The nanobody in these designs covers a mostly helical surface of a Toprim domain-containing protein from a Candidatus Bathyarchaeota archaeon. A cluster of positive side chains lies at one end, exposed leucines run through the middle, and a mix of acidic, basic and small nonpolar residues lies beyond. All structures and outcomes here are computed rather than measured, so every statement about binding is a prediction.

Target sequence: MNLKRDREQAIAELSLLLREAEETVDTVLVEGARDVEALKSLGYRGQIEVISRHEAHTTLAEKVAERGGTVLILSDFDREGKRINREMLLLLESMGVRVEADMRRRIGRLMATLGTRAVEDLDNIAGI

Starting nanobody: EVQLVESGGGLVQAGGSLRLSCVASGIDVGFDELAWYRQPPGNERDWVATIILRQKEYADSVKGRFTVSRDNAKNTLYLQMNSLEPEDTATYYCWDDDDEIWGQGTLVTVSS

The two are predicted to dock like this:
């Protein structure tokens, strides 16, 4: 009973956070195309950019900085994804870009409740 | 090997202050994402504060009363706790998010 309700509540809260992101964040960064599809399946309609393995992070950060606004980094919550988050955070802030680190932390806590560290899993877990 | 050692806990009267320390080895306190959590008696661990690079975030229950900071030269994370309340009674833990390592904790008891 409580575990199933906790999962449903976490999915609802995640959806609300993504709607908040549409109003407060100008660009979301993810690790790959499957992450893009997962966020779109959850209803996110804002701008999403992929952190390409074949592009220097400085080049991506420069493109994002030219666009301006506030950035949410949604690399995965495993060790590699956390390293990517810190690297992009450092680069973007050094270029004067505002990064929404608290929203990433809140999403990560909800994902932990849902039993995943991978953004691409979110559509499957939510039953979409 | 990564180790986190908390200290500075103790008994304090309501309205008082304490400063907790977390001395780290095997990591770079200036780079890693670090956090404080607390576990009240008989309850689960609750998030208190996080520091990553220049950003600091706090749980609503401690905003304005607690401040997280670090001293990179000493490789030490701090939690300054002011205006303490009995509800702040807990074992406080340092957490390295990158390596997912806990310290052993330091007990804070706030009496009325």
């Amino acid at each position: 009973m409580n575990l199933k309700r906790d999962r449903e509540q976490a999915i609802a809260e995640l959806s609300l956070l993504l709607r908040e992101a549409e109003e407060t964040v100008d660009t979301v960064l993810v690790e790959g195309a499957r992450d893009v599809e997962a966020l779109k399946s959850l209803g996110y309609r804002g701008q999403i950019e992929v952190i390409s393995r074949h592009e220097a992070h400085t080049t991506l950060a420069e493109k994002v900085a030219e666009r301006g606004g506030t950035v949410l980094i949604l690399s995965d919550f495993d060790r590699e994804g956390k390293r990517i988050n810190r690297e992009m955070l450092l680069l973007l802030e050094s270029m004067g870009v505002r990064v929404e680190a608290d929203m990433r932390r809140r999403i990560g806590r909800l994902m932990a409740t849902l039993g995943t560290r991978a953004v691409e899993d979110l559509d499957n877990i939510a039953g979409i | 090997e990564v180790q986190l050692v908390e200290s500075g806990g103790g008994l304090v009267q309501a309205g008082g202050s304490l400063r907790l320390s977390c001395v780290a080895s095997g990591i770079d306190v200036g780079f890693d994402e670090l956090a404080w959590y607390r576990q009240p008696p008989g309850n689960e661990r609750d998030w208190v504060a996080t520091i990553i690079l220049r950003q600091k975030e706090y749980a609503d229950s401690v905003k304005g009363r607690f401040t997280v900071s670090r001293d990179n030269a000493k490789n030490t994370l701090y939690l300054q706790m002011n205006s303490l309340e009995p509800e702040d009674t807990a074992t406080y833990y340092c957490w390295d998010d990158d390596d997912e390592i806990w310290g052993q904790g330091t007990l804070v008891t706030v009496s009325s």

Residues are numbered sequentially along each chain, without an antibody numbering scheme. The nanobody reaches the target through its three binding loops, CDR1, CDR2 and CDR3, and through framework residue Trp47. Mutations are always in the nanobody. Each variant is built on and compared with the template, meaning the best design so far.

## Positions 32, 97 and 100

What happens with Asp32Thr in CDR1, plus Asp97Tyr and Glu100Asp in CDR3?

Prediction: Computed binding goes down, and the variant has no reliable bound structure. In the template, Asp32 only grazes the target's Arg86, but Asp97 forms a salt bridge and a backbone hydrogen bond with Lys82, and Glu100 pairs with Lys82 and Arg117. Tyrosine removes a negative charge, while aspartate keeps one on a shorter side chain. Either could loosen the hold on the basic cluster, though the effects cannot be separated here.

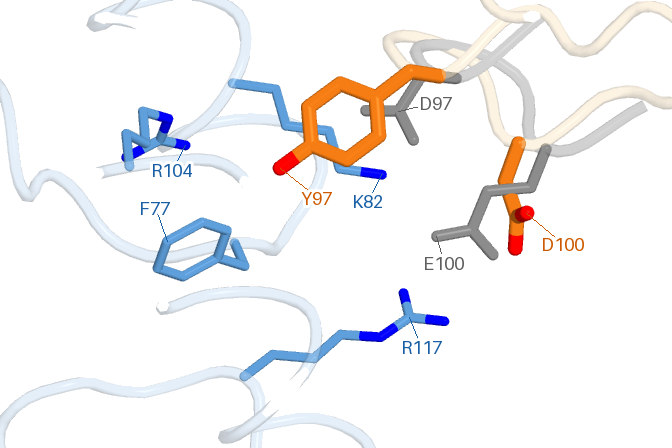
Asp97Tyr and Glu100Asp near the target's Lys82 and Arg117, with old side chains in gray, new ones in orange and target residues in blue. In every panel, a dashed line is a polar contact in that particular model; the text counts only contacts that most of the models share.

## Positions 31, 54 and 100

How does the nanobody fare with Phe31Tyr, Arg54Thr and Glu100Ile, one in each loop?

Prediction: The set is expected to be damaging. No dependable pose emerges, so only the old contacts offer clues. Phe31 rests against the target's Arg86, and Arg54 forms a salt bridge with Glu93. Threonine and isoleucine cannot replace the charges of Arg54 and Glu100, which seems a likelier cause than the hydroxyl added at 31.

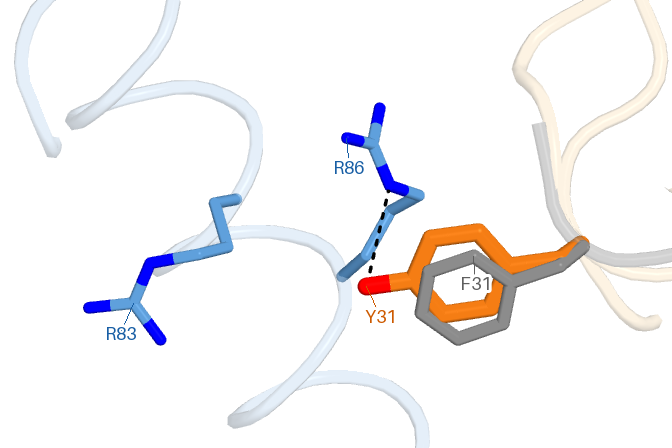
Phe31Tyr beside the target's Arg83 and Arg86.

## Positions 55 and 98

What do Gln55Glu in CDR2 and Asp98Lys in CDR3 do together?

Prediction: They lower computed binding and leave the placement of the nanobody uncertain. Gln55 hydrogen bonds to the target's Glu93 and to the backbone of Val99, while Asp98 pairs with Arg86. The mutations would set a negative charge beside a glutamate and a positive one beside an arginine, so repulsion is plausible at either site.

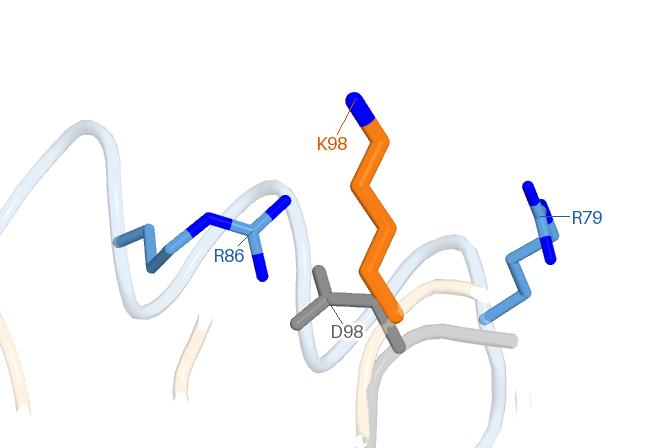
Asp98Lys near the target's Arg79 and Arg86, with the variant overlaid on the template's pose.

## Positions 33 and 98

What follows from Glu33Met in CDR1 combined with Asp98Glu in CDR3?

Prediction: The pair is predicted to be tolerated, with about the same binding as the template, which stays. Glu33 makes only a glancing contact with the target's Arg86, and methionine finds no consistent partner. Glu98 gives up the aspartate's salt bridge to Arg86 and makes a backbone hydrogen bond with Arg79. That salt bridge therefore looks replaceable.

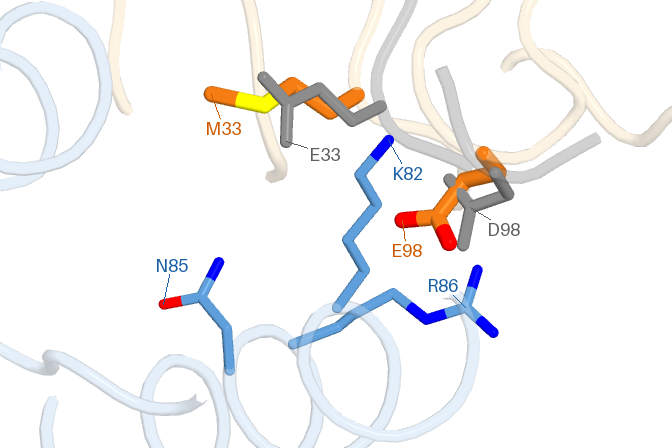
Asp98Glu and Glu33Met with the target's Lys82, Asn85 and Arg86.

## Positions 31, 54 and 100

What is the effect of combining Phe31Glu, Arg54Ser and Glu100Lys?

Prediction: Computed binding falls, and no bound arrangement can be trusted. The variant removes the aromatic ring lying against the target's Arg86 and the charge that pairs with Glu93. It also points a lysine toward Lys82 and Arg117, where the template has a glutamate. That reversal is a natural suspect, but any of the three could contribute.

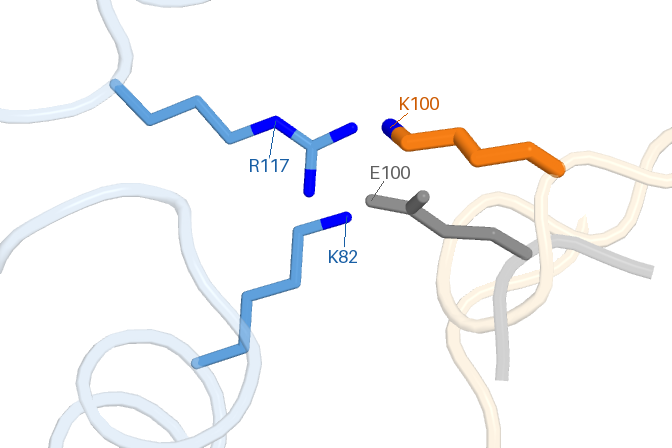
Glu100Lys next to the target's Lys82 and Arg117.

## Position 32

What does Asp32Val in CDR1 do alone?

Prediction: It is expected to be tolerated, leaving binding essentially level and the template in place. Like aspartate, valine only brushes the target's Arg86. Elsewhere, the nanobody's Trp47 picks up a contact with Arg109, to no clear benefit. Position 32 appears too peripheral for its charge to matter much.

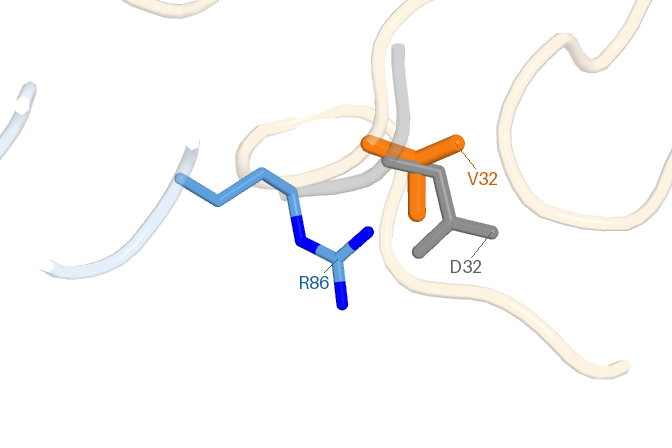
Asp32Val beside the target's Arg86.

## Positions 52 and 53

How do the neighboring CDR2 mutations Ile52Asp and Leu53Ile turn out?

Prediction: Together they are predicted to be damaging, and the complex is not reliably modeled. Ile52 sits against the target's Arg86 and Leu89, and Leu53 against Leu89 and Leu90. Aspartate might suit the arginine, but burying its charge against a leucine would be costly. Isoleucine's different branching at 53 could also disturb the fit.

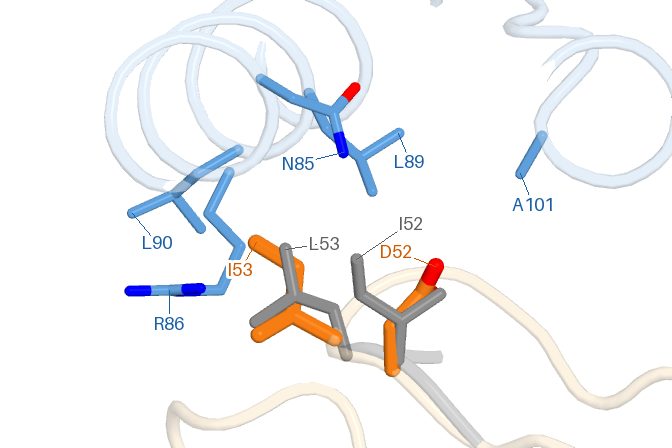
Leu53Ile and Ile52Asp, superimposed on the template's pose, near the target's Arg86, Leu89 and Leu90.

## Positions 54 and 97

What comes of Arg54Leu in CDR2 with Asp97Gly in CDR3?

Prediction: Computed binding goes down, without a well-defined pose. The mutations remove the charges that pair with the target's Glu93 and Lys82, in separate parts of the interface, and glycine may also make CDR3 floppier. The result suggests that at least one of these original side chains matters, without showing which.

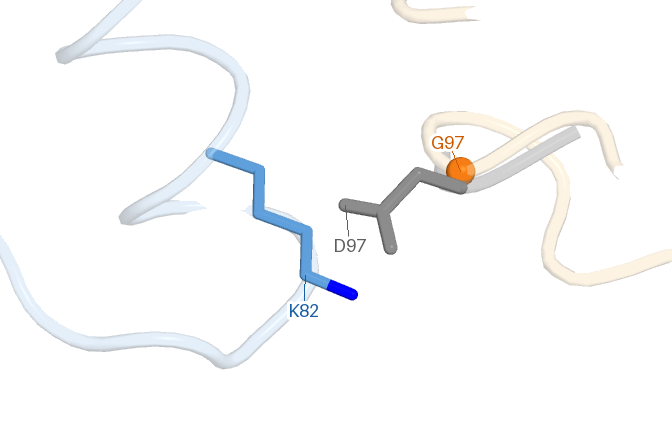
Asp97Gly near the target's Lys82, with the variant placed on the template's pose.

## Positions 33, 52 and 100

What happens when Glu33Asn, Ile52Met and Glu100Trp arrive together?

Prediction: This combination is expected to be damaging and yields no credible docked structure. Glu33 has little contact to lose. Methionine, however, changes the shape presented to the target's Arg86 and Leu89, and tryptophan puts a bulky neutral ring where a carboxylate meets Lys82 and Arg117. Either could account for the decline.

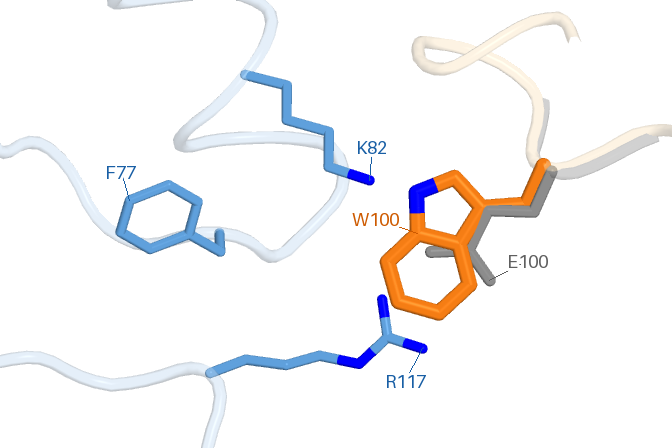
Glu100Trp, overlaid on the template's pose, among the target's Phe77, Lys82 and Arg117.

## Position 57

How does the design respond to Glu57Thr in CDR2?

Prediction: Computed binding goes up sharply, and this variant becomes the template. Glu57 presses against the target's Asp102, holding negative charges close together. Threonine keeps the contact without the charge. Relief of that repulsion is the simplest explanation, and it shows why the target's charge has to be read locally: even a largely basic surface has spots where an acid is unwelcome.

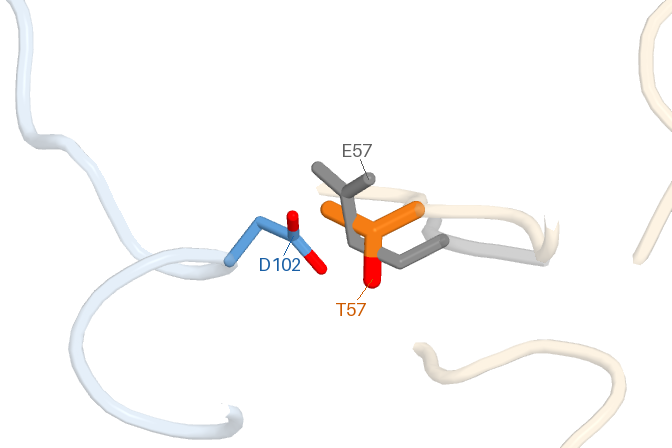
Glu57Thr beside the target's Asp102.

## Position 100

What does Glu100Leu in CDR3 do by itself?

Prediction: It is predicted to be severely damaging, and the bound pose becomes unreliable. Leucine is similar in size to glutamate but cannot form salt bridges with the target's Lys82 and Arg117. This variant isolates position 100 and suggests that those charge pairs anchor CDR3. The earlier combinations that altered Glu100 agree, including the one with aspartate, so reach may matter as well as charge.

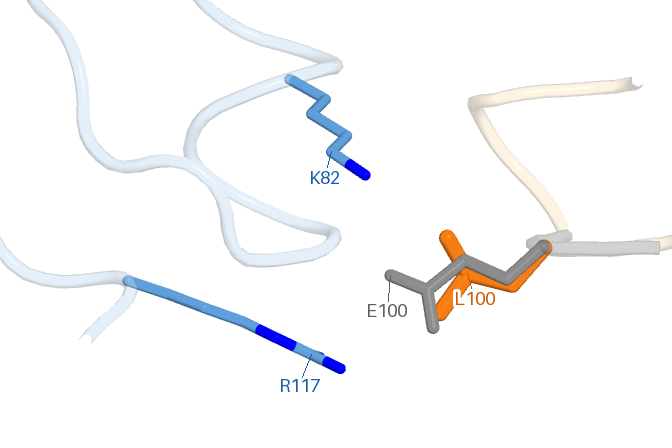
Glu100Leu facing the target's Lys82 and Arg117.

## Positions 50, 53 and 98

What is the result of Thr50Trp and Leu53Thr in CDR2, with Asp98Thr in CDR3?

Prediction: The trio is predicted to be advantageous, and all three mutations enter the template. Where Thr50 hardly reaches the target's Arg105, tryptophan lies against Ala101, Asp102 and Arg105. Thr53 retains the contacts with Leu89 and Leu90 and adds a hydrogen bond to Glu93, suiting a spot where nonpolar and acidic surfaces meet. Thr98 trades the salt bridge with Arg86 for a hydrogen bond and close packing.

The nanobody's Phe31 also gains contact with the target's Leu90, and Gln55 hydrogen bonds to the backbone of Ala101. No single mutation can be credited from this result.

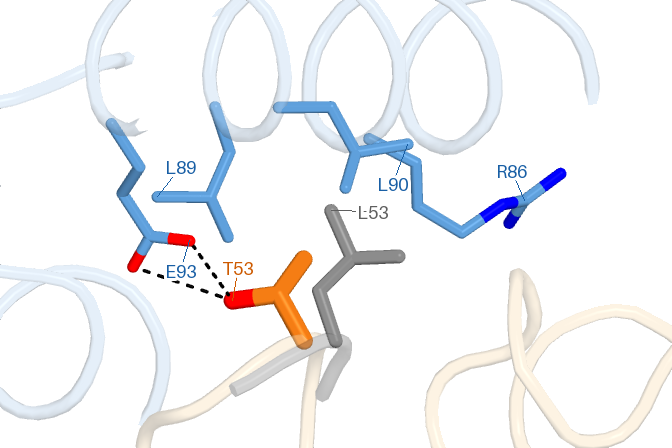
Leu53Thr with the target's Arg86, Leu89, Leu90 and Glu93.

## Positions 57 and 98

Where do Thr57Leu and the reversion Thr98Asp take the design?

Prediction: Computed binding drops steeply. In this template, Thr57 both touches and hydrogen bonds to the target's Asp102. Leucine contacts Ala101 and Asp102 but cannot make that bond, while Asp98 restores the salt bridge to Arg86. On the nanobody, Trp50 loses contact with Asp102, Phe31 with Leu90, and Gln55 with the Ala101 backbone, suggesting a shift in how the loops sit.

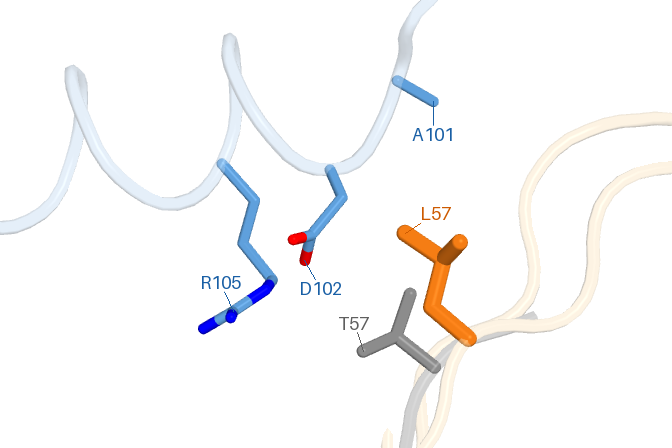
Thr57Leu near the target's Ala101, Asp102 and Arg105.

## Position 57

What about Thr57Leu alone?

Prediction: It is expected to be damaging, though less so than the preceding pair. Leucine again exchanges the hydrogen bond to the target's Asp102 for packing against Ala101 and Asp102. Trp50 loses its contacts with those same residues, and Phe31 no longer touches Leu90. The two large side chains at 50 and 57 may be competing for one small patch.

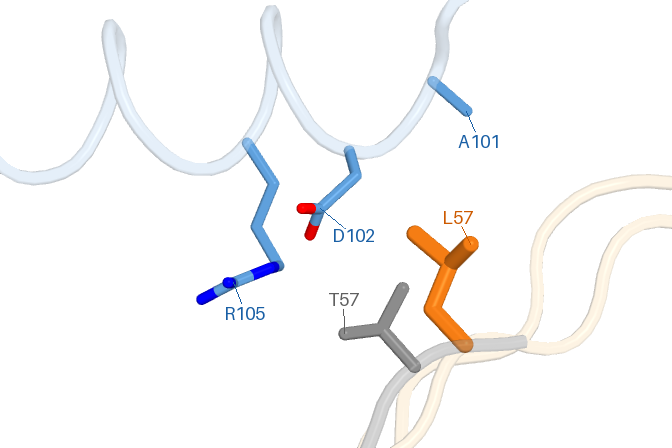
Thr57Leu with the target's Ala101, Asp102 and Arg105.

## Position 98

And what about Thr98Asp alone?

Prediction: The reversion is predicted to be tolerated, with little change in binding, so the template keeps threonine. A salt bridge to the target's Arg86 replaces the hydrogen bond and packing, apparently an even trade. The steeper fall when this mutation accompanies Thr57Leu hints that its effect depends on the rest of the design.

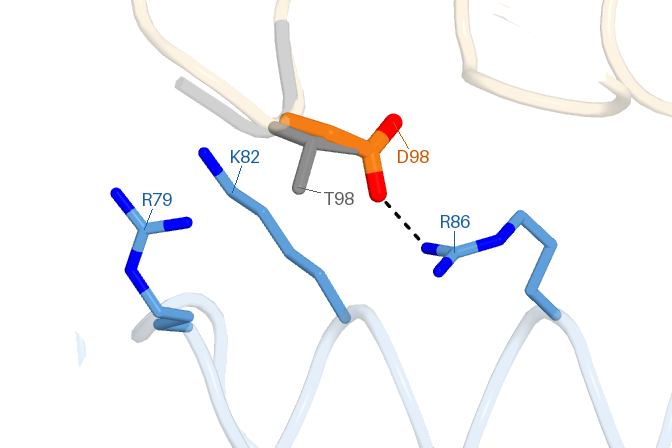
Thr98Asp near the target's Arg79, Lys82 and Arg86.

## Positions 50 and 98

What happens when Trp50Thr and Thr98Asp are made together?

Prediction: Computed binding goes down. Asp98 again pairs with the target's Arg86, while Thr50 gives up the tryptophan's contacts with Ala101 and Asp102 and scarcely reaches Arg105. Since Thr98Asp is neutral alone, the loss probably comes from position 50. With small threonines at both 50 and 57, this patch may be left underfilled.

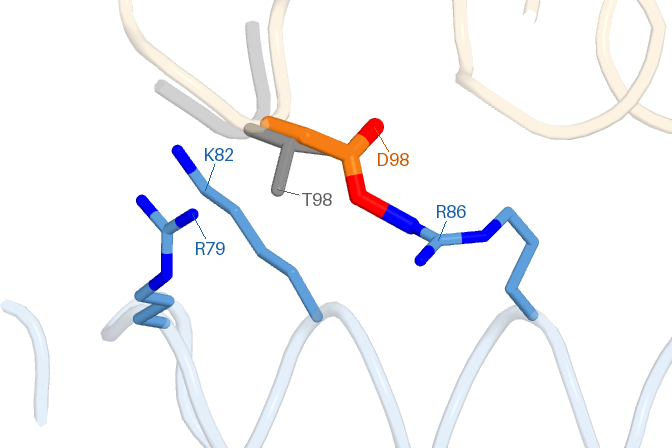
Thr98Asp alongside the target's Arg79, Lys82 and Arg86.

## Positions 50 and 57

How does Trp50Thr fare when paired with Thr57Leu?

Prediction: The pair is predicted to be advantageous and becomes the template, with Thr53 and Thr98 retained. Thr50 withdraws to a faint contact with the target's Arg105, and Leu57 covers Ala101 and Asp102. The gain comes despite losing the hydrogen bonds from Thr57 to Asp102 and from Gln55 to the Ala101 backbone, as well as Phe31's contact with Leu90.

Both mutations appear in earlier variants with lower computed binding, so their value evidently depends on each other. A reasonable inference is that this patch has room for one large nonpolar side chain, and that leucine at 57 fits well once the tryptophan is gone.

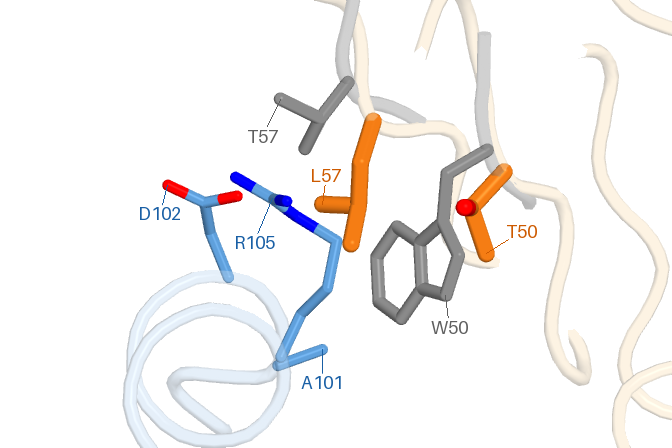
Thr57Leu and Trp50Thr at the target's Ala101, Asp102 and Arg105.

## Positions 53, 55 and 99

What do Thr53Asp and Gln55Ala in CDR2 do alongside Asp99Gly in CDR3?

Prediction: They are expected to be strongly damaging, and no convincing pose remains. Asp53 would put a negative charge against the target's Leu89 and Leu90 and close to Glu93. Alanine cannot reproduce Gln55's side-chain hydrogen bonding around Glu93 and Val99, and glycine removes Asp99's salt bridge to Arg79. Each is a plausible cause, and their shares are unknown.

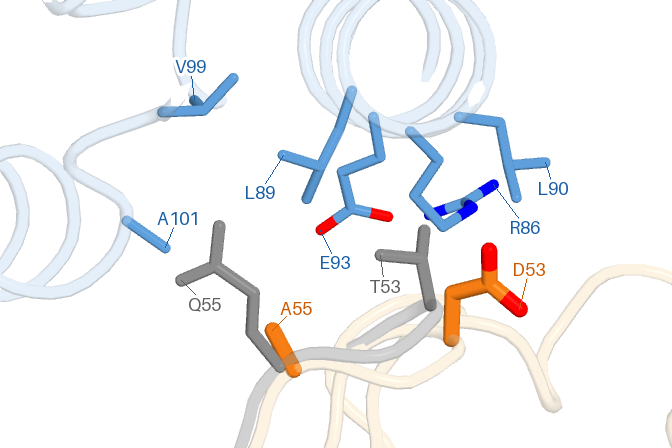
Thr53Asp and Gln55Ala, superimposed on the template's pose, near the target's Leu89, Leu90, Glu93 and Val99.

## Position 52

What is the effect of Ile52Phe in CDR2?

Prediction: Computed binding falls by a large margin. Phenylalanine touches the target's Arg86 and Leu89 just as isoleucine does, so the contacts do not explain the loss. The rigid ring may fit poorly in a space suited to a compact, branched side chain.

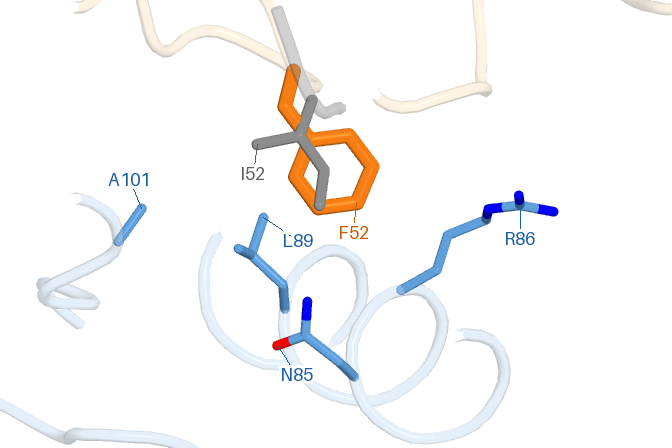
Ile52Phe among the target's Asn85, Arg86, Leu89 and Ala101.

## What this target wants

The best design overall is the template produced by Trp50Thr with Thr57Leu. It differs from the start by Leu53Thr, Glu57Leu and Asp98Thr, has a confidently modeled interface, and is predicted to bind far better.

Final nanobody: EVQLVESGGGLVQAGGSLRLSCVASGIDVGFDELAWYRQPPGNERDWVATIITRQKLYADSVKGRFTVSRDNAKNTLYLQMNSLEPEDTATYYCWDDTDEIWGQGTLVTVSS

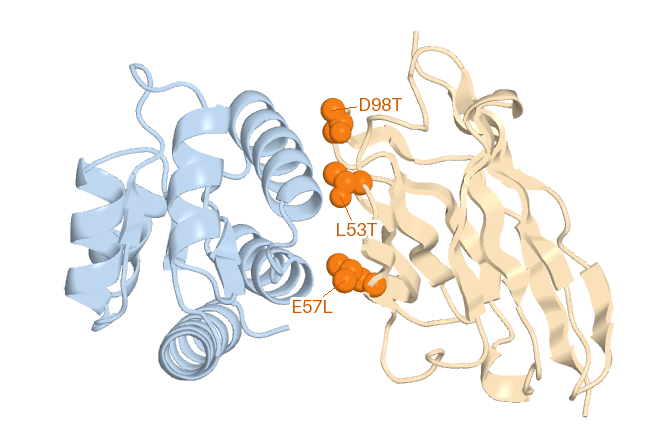
The final complex, with the target in pale blue, the nanobody in pale orange and side chains that differ from the start as orange spheres.

At the target's basic cluster, the predictions favor an acidic CDR3. Glu100, paired with Lys82 and Arg117, has the most direct support. Asp97 and Asp99 pair with Lys82 and Arg79 and look worth keeping, although they are only ever changed alongside other residues. Position 98 can meet Arg86 with either threonine or aspartate, and CDR1 positions 32 and 33 appear permissive.

In the middle, the favored design sets Ile52 against the target's Arg86 and Leu89, and Thr53 where Leu89 and Leu90 meet Glu93. Arg54 and Gln55 add a positive charge and hydrogen bonds for Glu93, though none of positions 53 to 55 is tested alone. The nanobody's Phe31 and Trp47 keep contact with Arg86 and Arg105, respectively.

At the target's Ala101 and Asp102, the predictions favor neutral side chains, one large and one small: Leu57 with Thr50 does best, followed by Trp50 with Thr57. They argue against an acid at 57, bulk at both 50 and 57, an aromatic ring at 52, and any loss of the glutamate at 100.